Shaping an antibody interface against a DUF6894 domain

The target is a DUF6894 domain-containing protein from Alphaproteobacteria: MARYTITISNGETAYEASDIVLPDPDLARDLAVKLAADLFSTRPGPFDASWNRCSVGVVSEEGEQVFEASAAEAALIERDIMRSSLESRADN

The starting binder is an antibody Fv, with heavy (HC) and light (LC) chains each numbered sequentially: VH: QVQLQESGPGLVKPSETLSLTCTVSGYSHLLLFSWGWIRQPPGKGLEWIGSIDYSGSTNYNPSLKTRVTISVDTSKNQFSLKLSSVTAADTAVYYCARLNLLLDDDTGRLTLVIDIWGQGTMVTVSS VL: QSALTQPPSASGSPGQSVTISCTGTSSDIGGYGYVSWYQQHPGKAPKLMIYEDSSRLSGVPDRFSGSKSGNTASLTVSGLQAEDEADYYCSSLDSNDNLVFGGGTKLTVL

The two are predicted to dock like this:
Amino acid sequence: MARYTITISNGETAYEASDIVLPDPDLARDLAVKLAADLFSTRPGPFDASWNRCSVGVVSEEGEQVFEASAAEAALIERDIMRSSLESRADN
Amino acid sequence: QVQLQESGPGLVKPSETLSLTCTVSGYSHLLLFSWGWIRQPPGKGLEWIGSIDYSGSTNYNPSLKTRVTISVDTSKNQFSLKLSSVTAADTAVYYCARLNLLLDDDTGRLTLVIDIWGQGTMVTVSS
Amino acid sequence: QSALTQPPSASGSPGQSVTISCTGTSSDIGGYGYVSWYQQHPGKAPKLMIYEDSSRLSGVPDRFSGSKSGNTASLTVSGLQAEDEADYYCSSLDSNDNLVFGGGTKLTVL
């Protein structure tokens, strides 16, 4: 278990979620990807279109940046993971 | 390789609460997928029970909604089902499932597929 | 509730083709959602075969094909083999984002 801080910023306003306790950095990356992808306004959501070009970052408790992506990049990362996960199923 | 395993009591008395846990093993992207429960009475078809996502947002079958609670524990890679006030009609094989939500970039349409199923666990409701 | 309708049974001899239908409405198969097909052998969990109406999951033989016209989807199994004997379920999202299943079709290989 480790602590992470996730930030979402449009350059003027930033939201920060601190003290997020997760088992490993891969889950912290996944949470950041999901949050950023939800901001990308091709789907209904709580944020307006000004957040389409925002960024999301993950910082460890030691202050190192573990992950950073734009909302558009995160949406593509999520879609790639969903599609590739189907392909890995065939070998079961 | 991602695998799902159901666990819980195989026998539940009428009027009590059926309680099951699904353990997800392997690197699962637990927070990116939705996770759900499906049941199948002996000799009958599949019935969707409901699902949960990373935010705790649930989507329940309207016919079961008043009796169903699904929860997730990310620290343990687990999610659970509670079904209250059971009767003999709730006797079934219960499957946990990973729900993959695909977006067709060309049409904007969504598809929801169950790409990983658990092995299933038989739950019998009997005195 | 918009249930998907499947024939309860289908049968064919080895080498023949069999088509299993799945009929819904414009609120699910016909306009809202894509169709998926699951195969279930006796005593086993279902497994995904076809998604997005006609896309085969990797490792699924090409003798399995899916199609859709209007409110009806079809799974065709050509070159029928003994191991194809199973139950087959169609599935879709409905317009309320509920996952719905067909009643299932028991395919018998004679």
């Amino acid at each position: 278990m480790a602590r992470y801080t996730i930030t979402i910023s449009n350059g003027e306003t930033a939201y920060e979620a601190s003290d997020i306790v997760l088992p490993d950095p891969d889950l912290a990356r996944d949470l950041a990807v999901k949050l950023a992808a939800d901001l990308f306004s091709t789907r209904p959501g709580p944020f307006d279109a000004s957040w389409n070009r925002c960024s999301v970052g993950v910082v460890s408790e030691e202050g190192e940046q573990v992950f950073e992506a734009s909302a558009a990049e995160a949406a593509l990362i999520e879609r790639d993971i969903m599609r590739s996960s189907l392909e890995s199923r065939a070998d079961n | 390789q991602v695998q799902l395993q159901e666990s819980g009591p195989g026998l539940v008395k009428p009027s009590e609460t059926l309680s099951l846990t699904c353990t997800v093993s392997g690197y699962s992207h637990l927070l990116l997928f939705s996770w759900g429960w499906i049941r199948q009475p002996p000799g009958k078809g599949l019935e969707w029970i409901g699902s949960i996502d990373y935010s705790g947002s649930t989507n329940y079958n309207p016919s079961l909604k008043t009796r169903v609670t699904i929860s997730v524990d990310t620290s343990k890679n687990q999610f659970s089902l509670k079904l209250s006030s059971v009767t003999a009609a709730d006797t079934a094989v219960y499957y946990c499932a990973r729900l993959n939500l695909l977006l067709d970039d060309d049409t904007g349409r969504l598809t929801l597929v169950i790409d990983i199923w658990g092995q299933g666990t038989m739950v019998t409701v009997s005195s | 509730q918009s249930a998907l309708t499947q024939p309860p049974s289908a049968s064919g001899s080895p080498g023949q083709s069999v088509t299993i239908s799945c009929t819904g409405t414009s609120s699910d198969i016909g306009g809202y959602g894509y169709v998926s097909w699951y195969q279930q052998h006796p005593g086993k969990a279902p497994k995904l075969m076809i998604y997005e109406d006609s896309s085969r999951l990797s490792g699924v033989p090409d003798r399995f094909s899916g199609s859709k016209s209007g409110n009806t989807a079809s799974l065709t199994v050509s070159g029928l083999q003994a191991e194809d004997e199973a139950d087959y379920y169609c599935s879709s999202l409905d317009s309320n984002d509920n996952l719905v299943f067909g009643g299932g079709t028991k395919l018998t290989v004679l």

The site is mostly helical. HC CDR1 and CDR2 meet the target from Leu27 to Asp38, while HC CDR1, HC CDR3 and the region around LC CDR2 share the stretch from Arg79 to Leu86. Binder residues carry HC or LC here, and all others belong to the target. Every structure and every change in binding comes from a prediction model's assessment of the interface, and nothing is measured.

We begin with HC Arg98Ser, and the modelled interface deteriorates. The arginine only grazes Ser85, yet with serine the model cannot place the antibody confidently. Perhaps the long side chain supports the base of CDR3, since its target contact explains little.

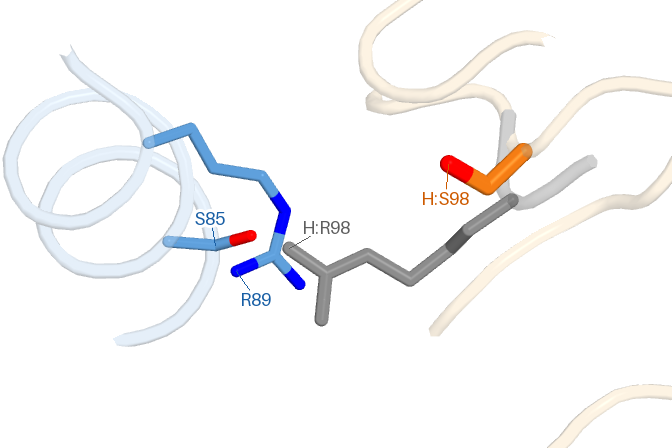
HC Arg98Ser near Ser85 and Arg89, with the old side chain gray, the new one orange and target residues blue. Only one of the repeated predictions is pictured each time, with dashes for its possible hydrogen bonds; some don't hold up in repeat predictions, and the text doesn't count them.

With LC Tyr51Lys, the modelled interface deteriorates sharply. This framework tyrosine rests against Leu86, and the lysine mutant has no reliable docking arrangement. A flexible, charged side chain is probably a poor substitute for a ring covering a leucine.

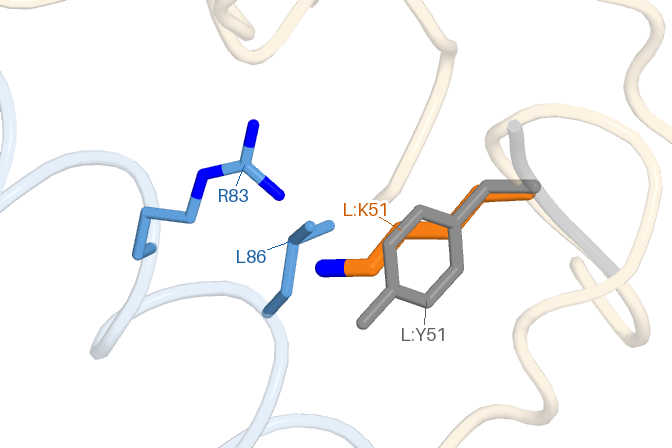
LC Tyr51Lys, laid onto the earlier design's pose, with Arg83 and Leu86.

Next comes HC Leu110Lys, and the modelled interface improves. The leucine has no persistent contact, whereas the lysine lies against Arg43, although both are positive. The antibody shifts, HC Tyr54 settles against Asp38, and HC His29 lets go of Asp30 and Ile81. These contacts offer no clear reason for the gain. This mutant becomes the current lead.

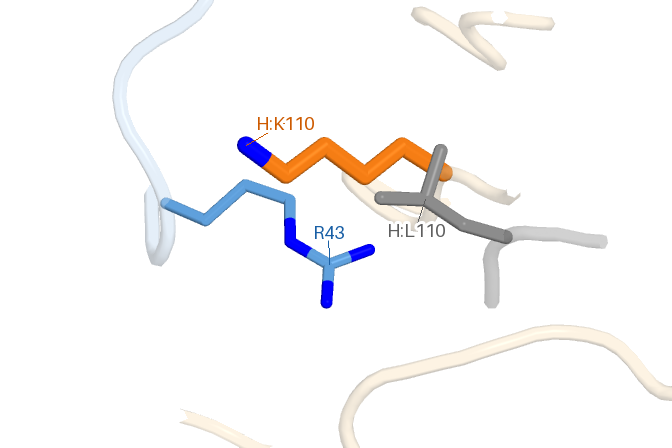
HC Leu110Lys beside Arg43.

HC Ser34Asp + HC Asp105Tyr improves the modelled interface over that lead. HC position 34 makes no steady contact in either form. At HC 105, an aspartate that now merely brushes Phe47 and Ala75 gives way to a tyrosine that leans on Ala75 and hydrogen bonds to Glu78. A ring with a hydroxyl suits this mixed surface, though the pair cannot apportion credit. Both replacements are carried forward.

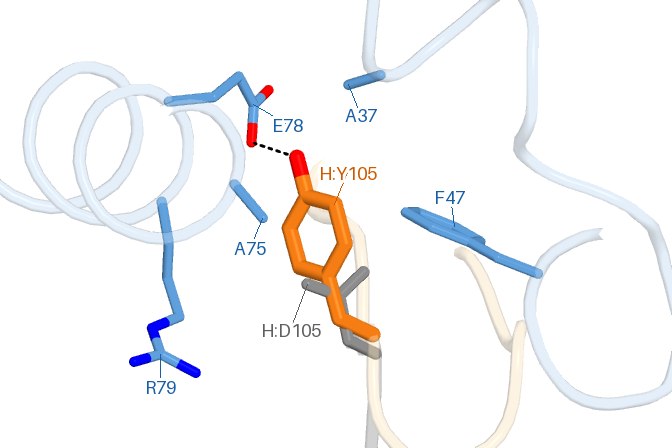
HC Asp105Tyr among Ala37, Phe47, Ala75, Glu78 and Arg79.

For HC Leu101Gly + LC Arg56Gly + LC Ser95Asn, the modelled interface deteriorates. The HC glycine gains a backbone hydrogen bond to Lys34, LC 56 loses a faint contact with Glu87, and LC 95 stays clear. The pose moves, costing HC Asn100 its bond to the Met82 backbone, HC Phe33 its contact with Met82 and HC Leu102 its contact with Arg83. The glycines may loosen the loops. We keep the current lead.

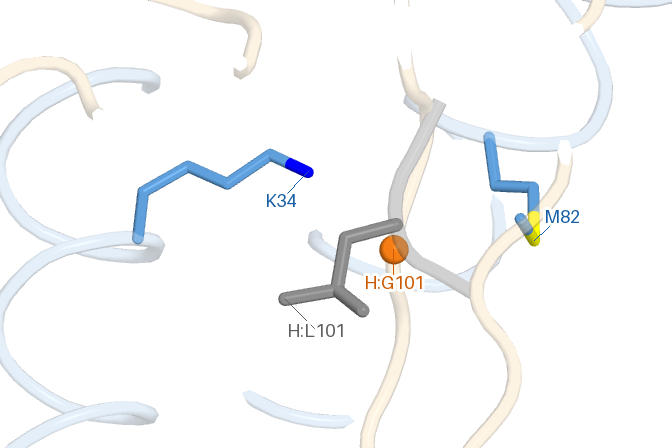
HC Leu101Gly with Lys34 and Met82.

The modelled interface also deteriorates with HC Phe33Trp + LC Tyr51Asp + LC Asp97Asn. Tryptophan keeps the contacts with Met82 and Ser85 and adds a hydrogen bond to the latter, while LC 97 loses a marginal contact with Arg43. LC Asp51 gives up the tyrosine's bond to Glu87 and most of its hold on Leu86. That loss is a likely cause, given the lysine result at the same position.

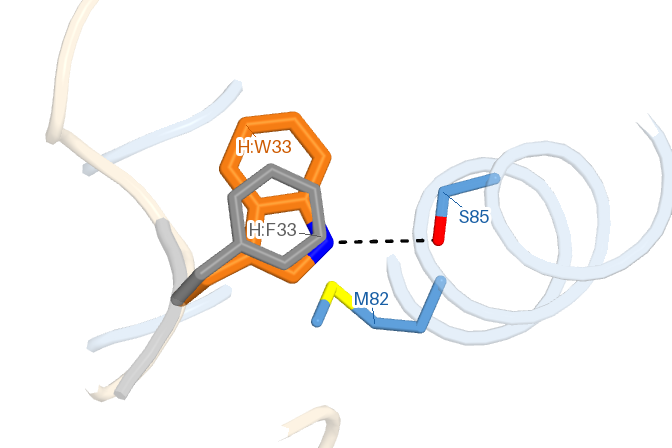
HC Phe33Trp against Met82 and Ser85.

Under HC Phe33Leu alone, the modelled interface deteriorates. Phenylalanine sits against Met82 and Ser85, but leucine scarcely reaches them, and a regained contact between HC Tyr54 and Lys34 does not compensate. Being hydrophobic is apparently insufficient here without the ring's size and shape.

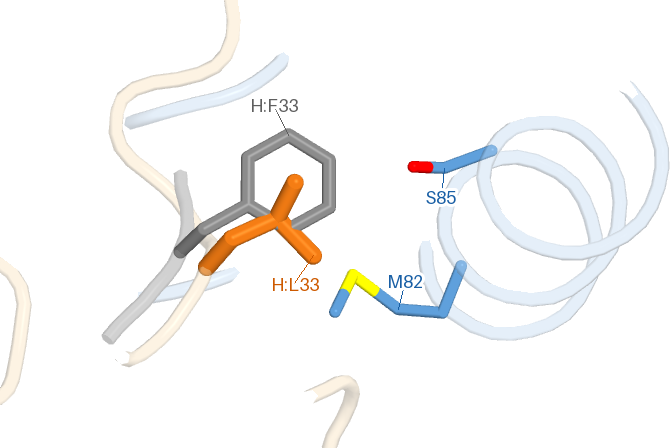
HC Phe33Leu with Met82 and Ser85.

LC Tyr32Glu leaves the modelled interface essentially unchanged. The tyrosine skims Pro44 and the glutamate finds no lasting partner, so this position seems peripheral. Elsewhere, HC Leu102 regains Leu86 while HC Asp115 releases Arg89. The current lead stays.

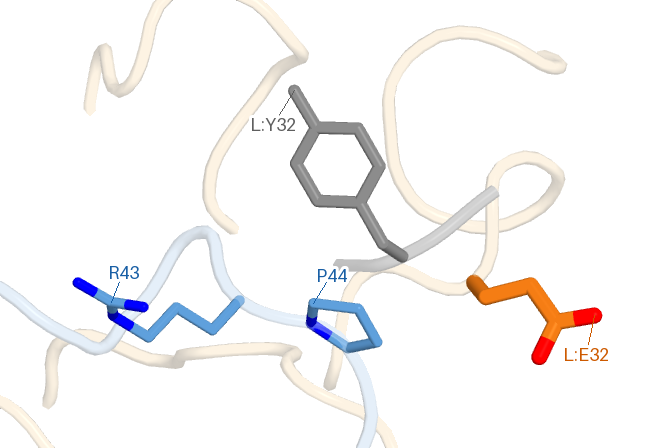
LC Tyr32Glu near Arg43 and Pro44.

Now take HC Ser57Ile + HC Arg98Lys + HC Leu101Trp, where the modelled interface improves. HC 57 remains out of contact, HC 98 still grazes Ser85, and the tryptophan, like the leucine, only brushes Glu78 and Met82. Lysine retains the length and charge that serine lacked at HC 98.

The gains appear nearby: HC Leu32 meets Leu31, HC Leu102 meets Leu86, and HC Leu103 meets Phe40. Meanwhile, HC Phe33 leaves Ser85 and LC Tyr51 loses its bond to Glu87. The effect may be indirect, through loop positioning, and no single replacement can claim it. All three enter the current lead.

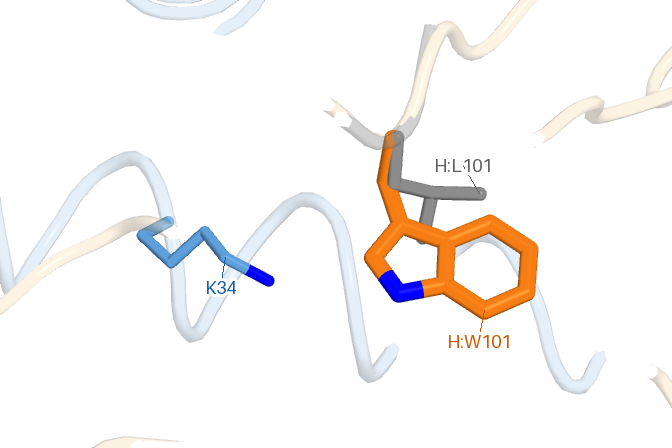
HC Leu101Trp near Lys34.

With HC Lys110Ile + LC Leu57Pro, the modelled interface deteriorates steeply. The lysine by now only skims Ser41, and isoleucine contacts Arg43 instead. Proline keeps the leucine's contact with Leu86 and adds Glu87. But the pose shifts, HC Leu102 leaves Leu86, and HC Asp115 loses a hydrogen bond to Ser85. Proline may distort its loop, or removing the lysine may undo the earlier gain.

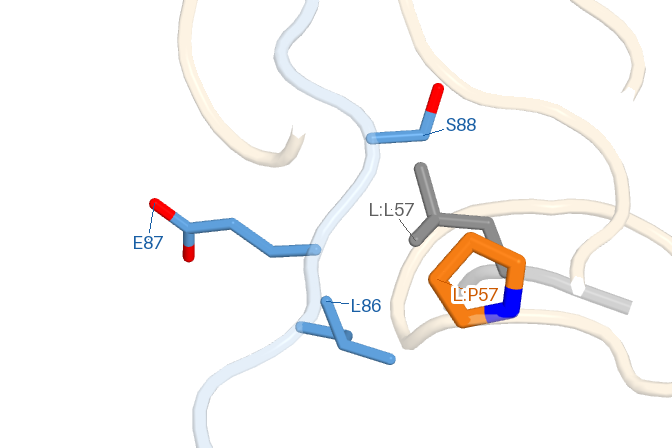
LC Leu57Pro beside Leu86, Glu87 and Ser88.

The mutant HC Leu31Val + HC Leu32Glu makes the modelled interface deteriorate. The two leucines cover Leu27 and Leu31 on the target. Valine touches Leu22 instead, and glutamate keeps only Asp30, putting two negative charges together. Lost hydrophobic cover and repulsion plausibly outweigh a new salt bridge from HC Asp34 to Lys34.

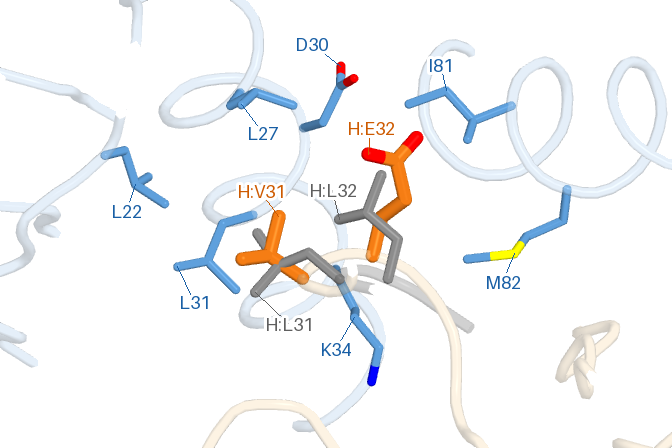
HC Leu31Val + HC Leu32Glu with Leu22, Leu27, Asp30 and Leu31.

Given HC Leu32His + HC Asp104Arg, the modelled interface deteriorates severely. Histidine hydrogen bonds to Asp30 and reaches Val33, Ile81 and Met82, but abandons Leu27 and Leu31. At HC 104, an aspartate at the edge of Arg83 becomes a like-charged neighbour, and HC Leu103 next door loses Ala37 and Phe40. Either replacement could be responsible.

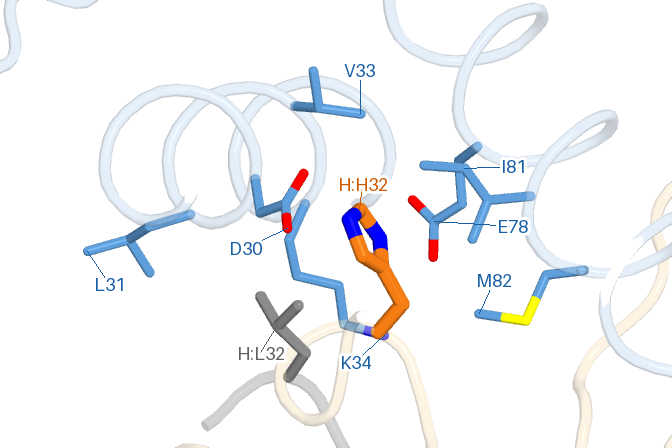
HC Leu32His among Asp30, Leu31, Val33, Ile81 and Met82.

HC Tyr105Asp restores the starting residue, and the modelled interface deteriorates. Tyrosine lies against Phe40 and Ala75 and bonds to Glu78. Aspartate trades these for a contact with Phe47 and a salt bridge to Arg79, while HC Leu103 slips off Phe40. This single replacement shows that the tyrosine matters in the current lead, probably because burying its ring is worth more than the ion pair.

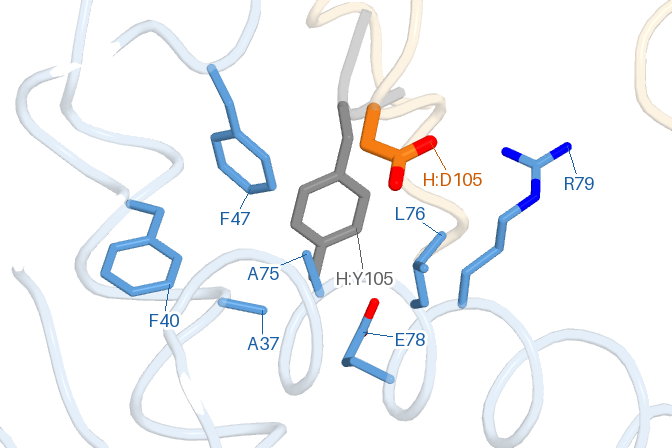
HC Tyr105Asp with Phe40, Phe47, Ala75, Glu78 and Arg79.

After HC Leu103Ile, the modelled interface holds about level. Isoleucine keeps Ala37 and the backbone hydrogen bond to Arg83, but drops Phe40 and Ser41, while LC Ser58 picks up Arg89. Those lost contacts therefore seem dispensable in this setting. The current lead retains leucine.

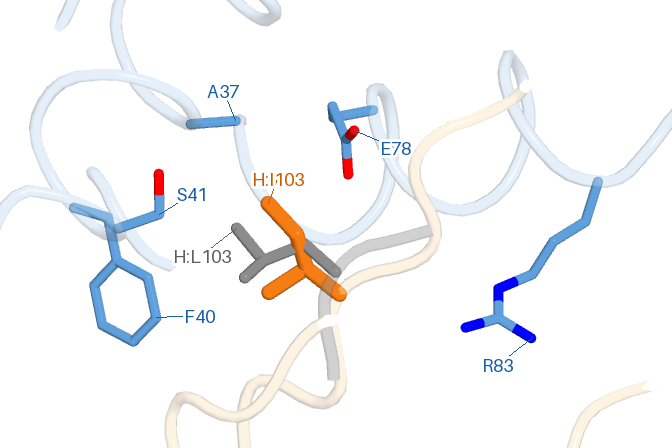
HC Leu103Ile with Ala37, Phe40, Ser41 and Arg83.

We turn to HC Leu31Met + HC Asn100Leu + LC Ser58Ala, and the modelled interface deteriorates. Methionine loses Leu27 and hardly reaches Leu31. HC Leu100 touches Met82, Ser85 and Leu86, but cannot make the asparagine's side-chain bond to the Met82 backbone. LC Ala58 loses the serine's backbone bond with Leu86 and its close fit to Glu87 and Ser88. The added hydrophobic contact apparently cannot cover these combined losses.

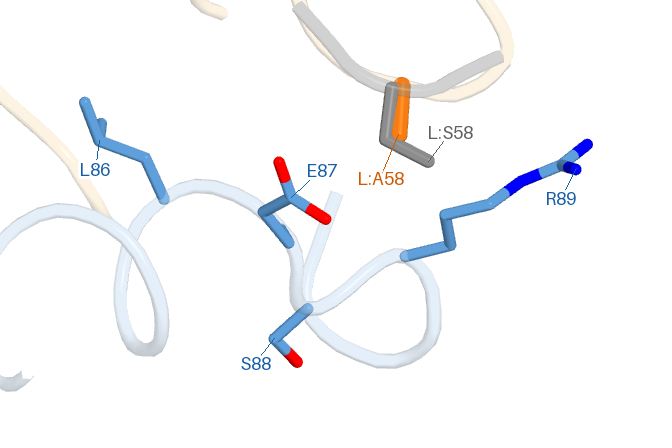
LC Ser58Ala along Leu86, Glu87, Ser88 and Arg89.

For HC His29Leu + HC Leu32Gly + HC Leu103Tyr, the modelled interface deteriorates greatly. HC 29 loses Leu27, and glycine at HC 32 all but vacates the patch of Leu27, Asp30 and Leu31. HC Tyr103 loses Phe40 but keeps Ala37, Ser41 and the backbone bond to Arg83. Since isoleucine loses Phe40 without penalty, the stripped CDR1 is the stronger suspect.

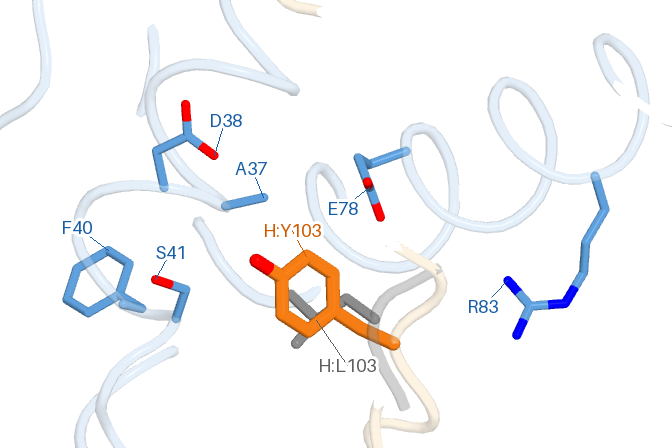
HC Leu103Tyr with Ala37, Phe40, Ser41 and Arg83.

HC Phe33Ile + HC Tyr105Ser causes the modelled interface to deteriorate heavily. Isoleucine loses Met82, and serine exchanges Phe40, Ala75 and Glu78 for a glancing contact with Arg79. Both rings proved useful in single mutants, so both losses probably contribute.

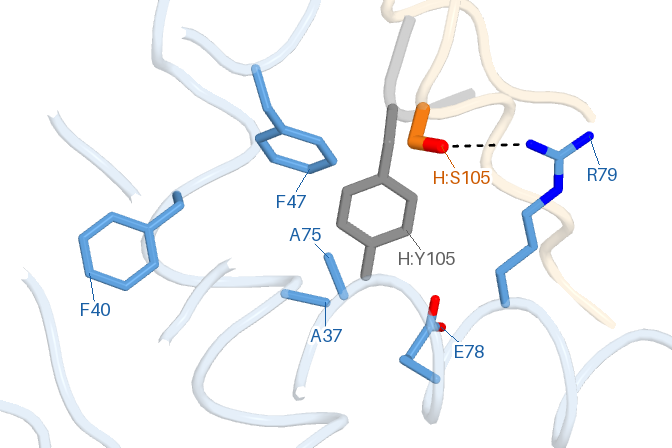
HC Tyr105Ser with Phe40, Ala75, Glu78 and Arg79.

With LC Glu52Trp, the modelled interface deteriorates. Tryptophan lies against Arg83 but cannot reproduce the glutamate's salt bridge. HC Leu102 and the HC Leu103 backbone also lose that arginine, suggesting that the glutamate holds it in place for its other partners.

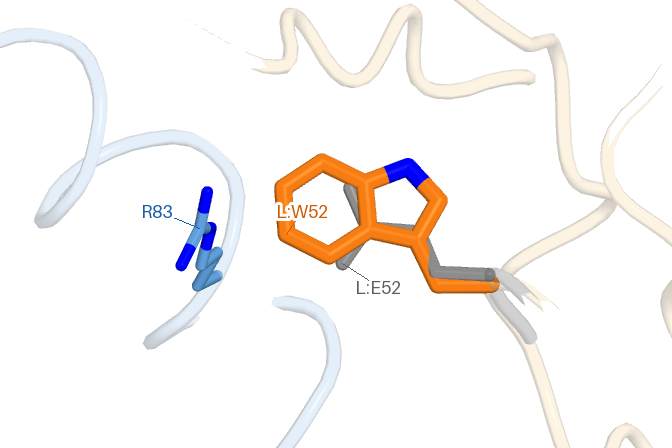
LC Glu52Trp beside Arg83.

The best design overall thus carries HC Ser34Asp + HC Ser57Ile + HC Arg98Lys + HC Leu101Trp + HC Asp105Tyr + HC Leu110Lys, with the LC unchanged. Its modelled interface is confidently predicted and far better than the starting one.

Its sequence is: VH: QVQLQESGPGLVKPSETLSLTCTVSGYSHLLLFDWGWIRQPPGKGLEWIGSIDYSGITNYNPSLKTRVTISVDTSKNQFSLKLSSVTAADTAVYYCAKLNWLLDYDTGRKTLVIDIWGQGTMVTVSS VL: QSALTQPPSASGSPGQSVTISCTGTSSDIGGYGYVSWYQQHPGKAPKLMIYEDSSRLSGVPDRFSGSKSGNTASLTVSGLQAEDEADYYCSSLDSNDNLVFGGGTKLTVL

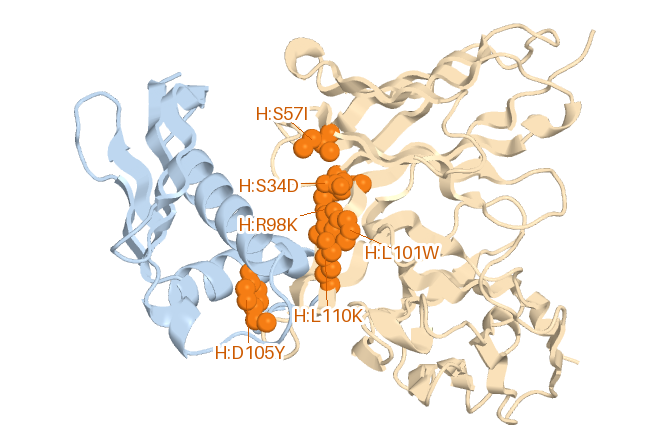
The final complex, with the target pale blue, the binder pale orange and side chains that differ from the start as orange spheres.

So what does this target want? The predictions favor hydrophobic cover for Leu27 and Leu31 from HC Leu31 and HC Leu32, phenylalanine at HC 33 against Met82, and tyrosine at HC 105 spanning Phe40, Ala75 and Glu78. Leu86 is best surrounded by LC Tyr51, LC Leu57 and HC Leu102. Arg83 calls for an acid at LC 52 and a backbone bond from HC 103, where leucine or isoleucine serves. HC Asn100, HC Asp115 and LC Ser58 add hydrogen bonds to Met82, Ser85 and Leu86, although none is tested alone. Long, basic side chains are favored at HC 98 and HC 110, for reasons the contacts leave open.

The predictions argue against shrinking the rings at HC 33 and HC 105, or putting a charge at LC 51. On the weaker evidence of combined replacements, they also discourage uncovering the target's leucines, placing like charges beside Asp30 or Arg83, and introducing glycine or proline into the contacting loops.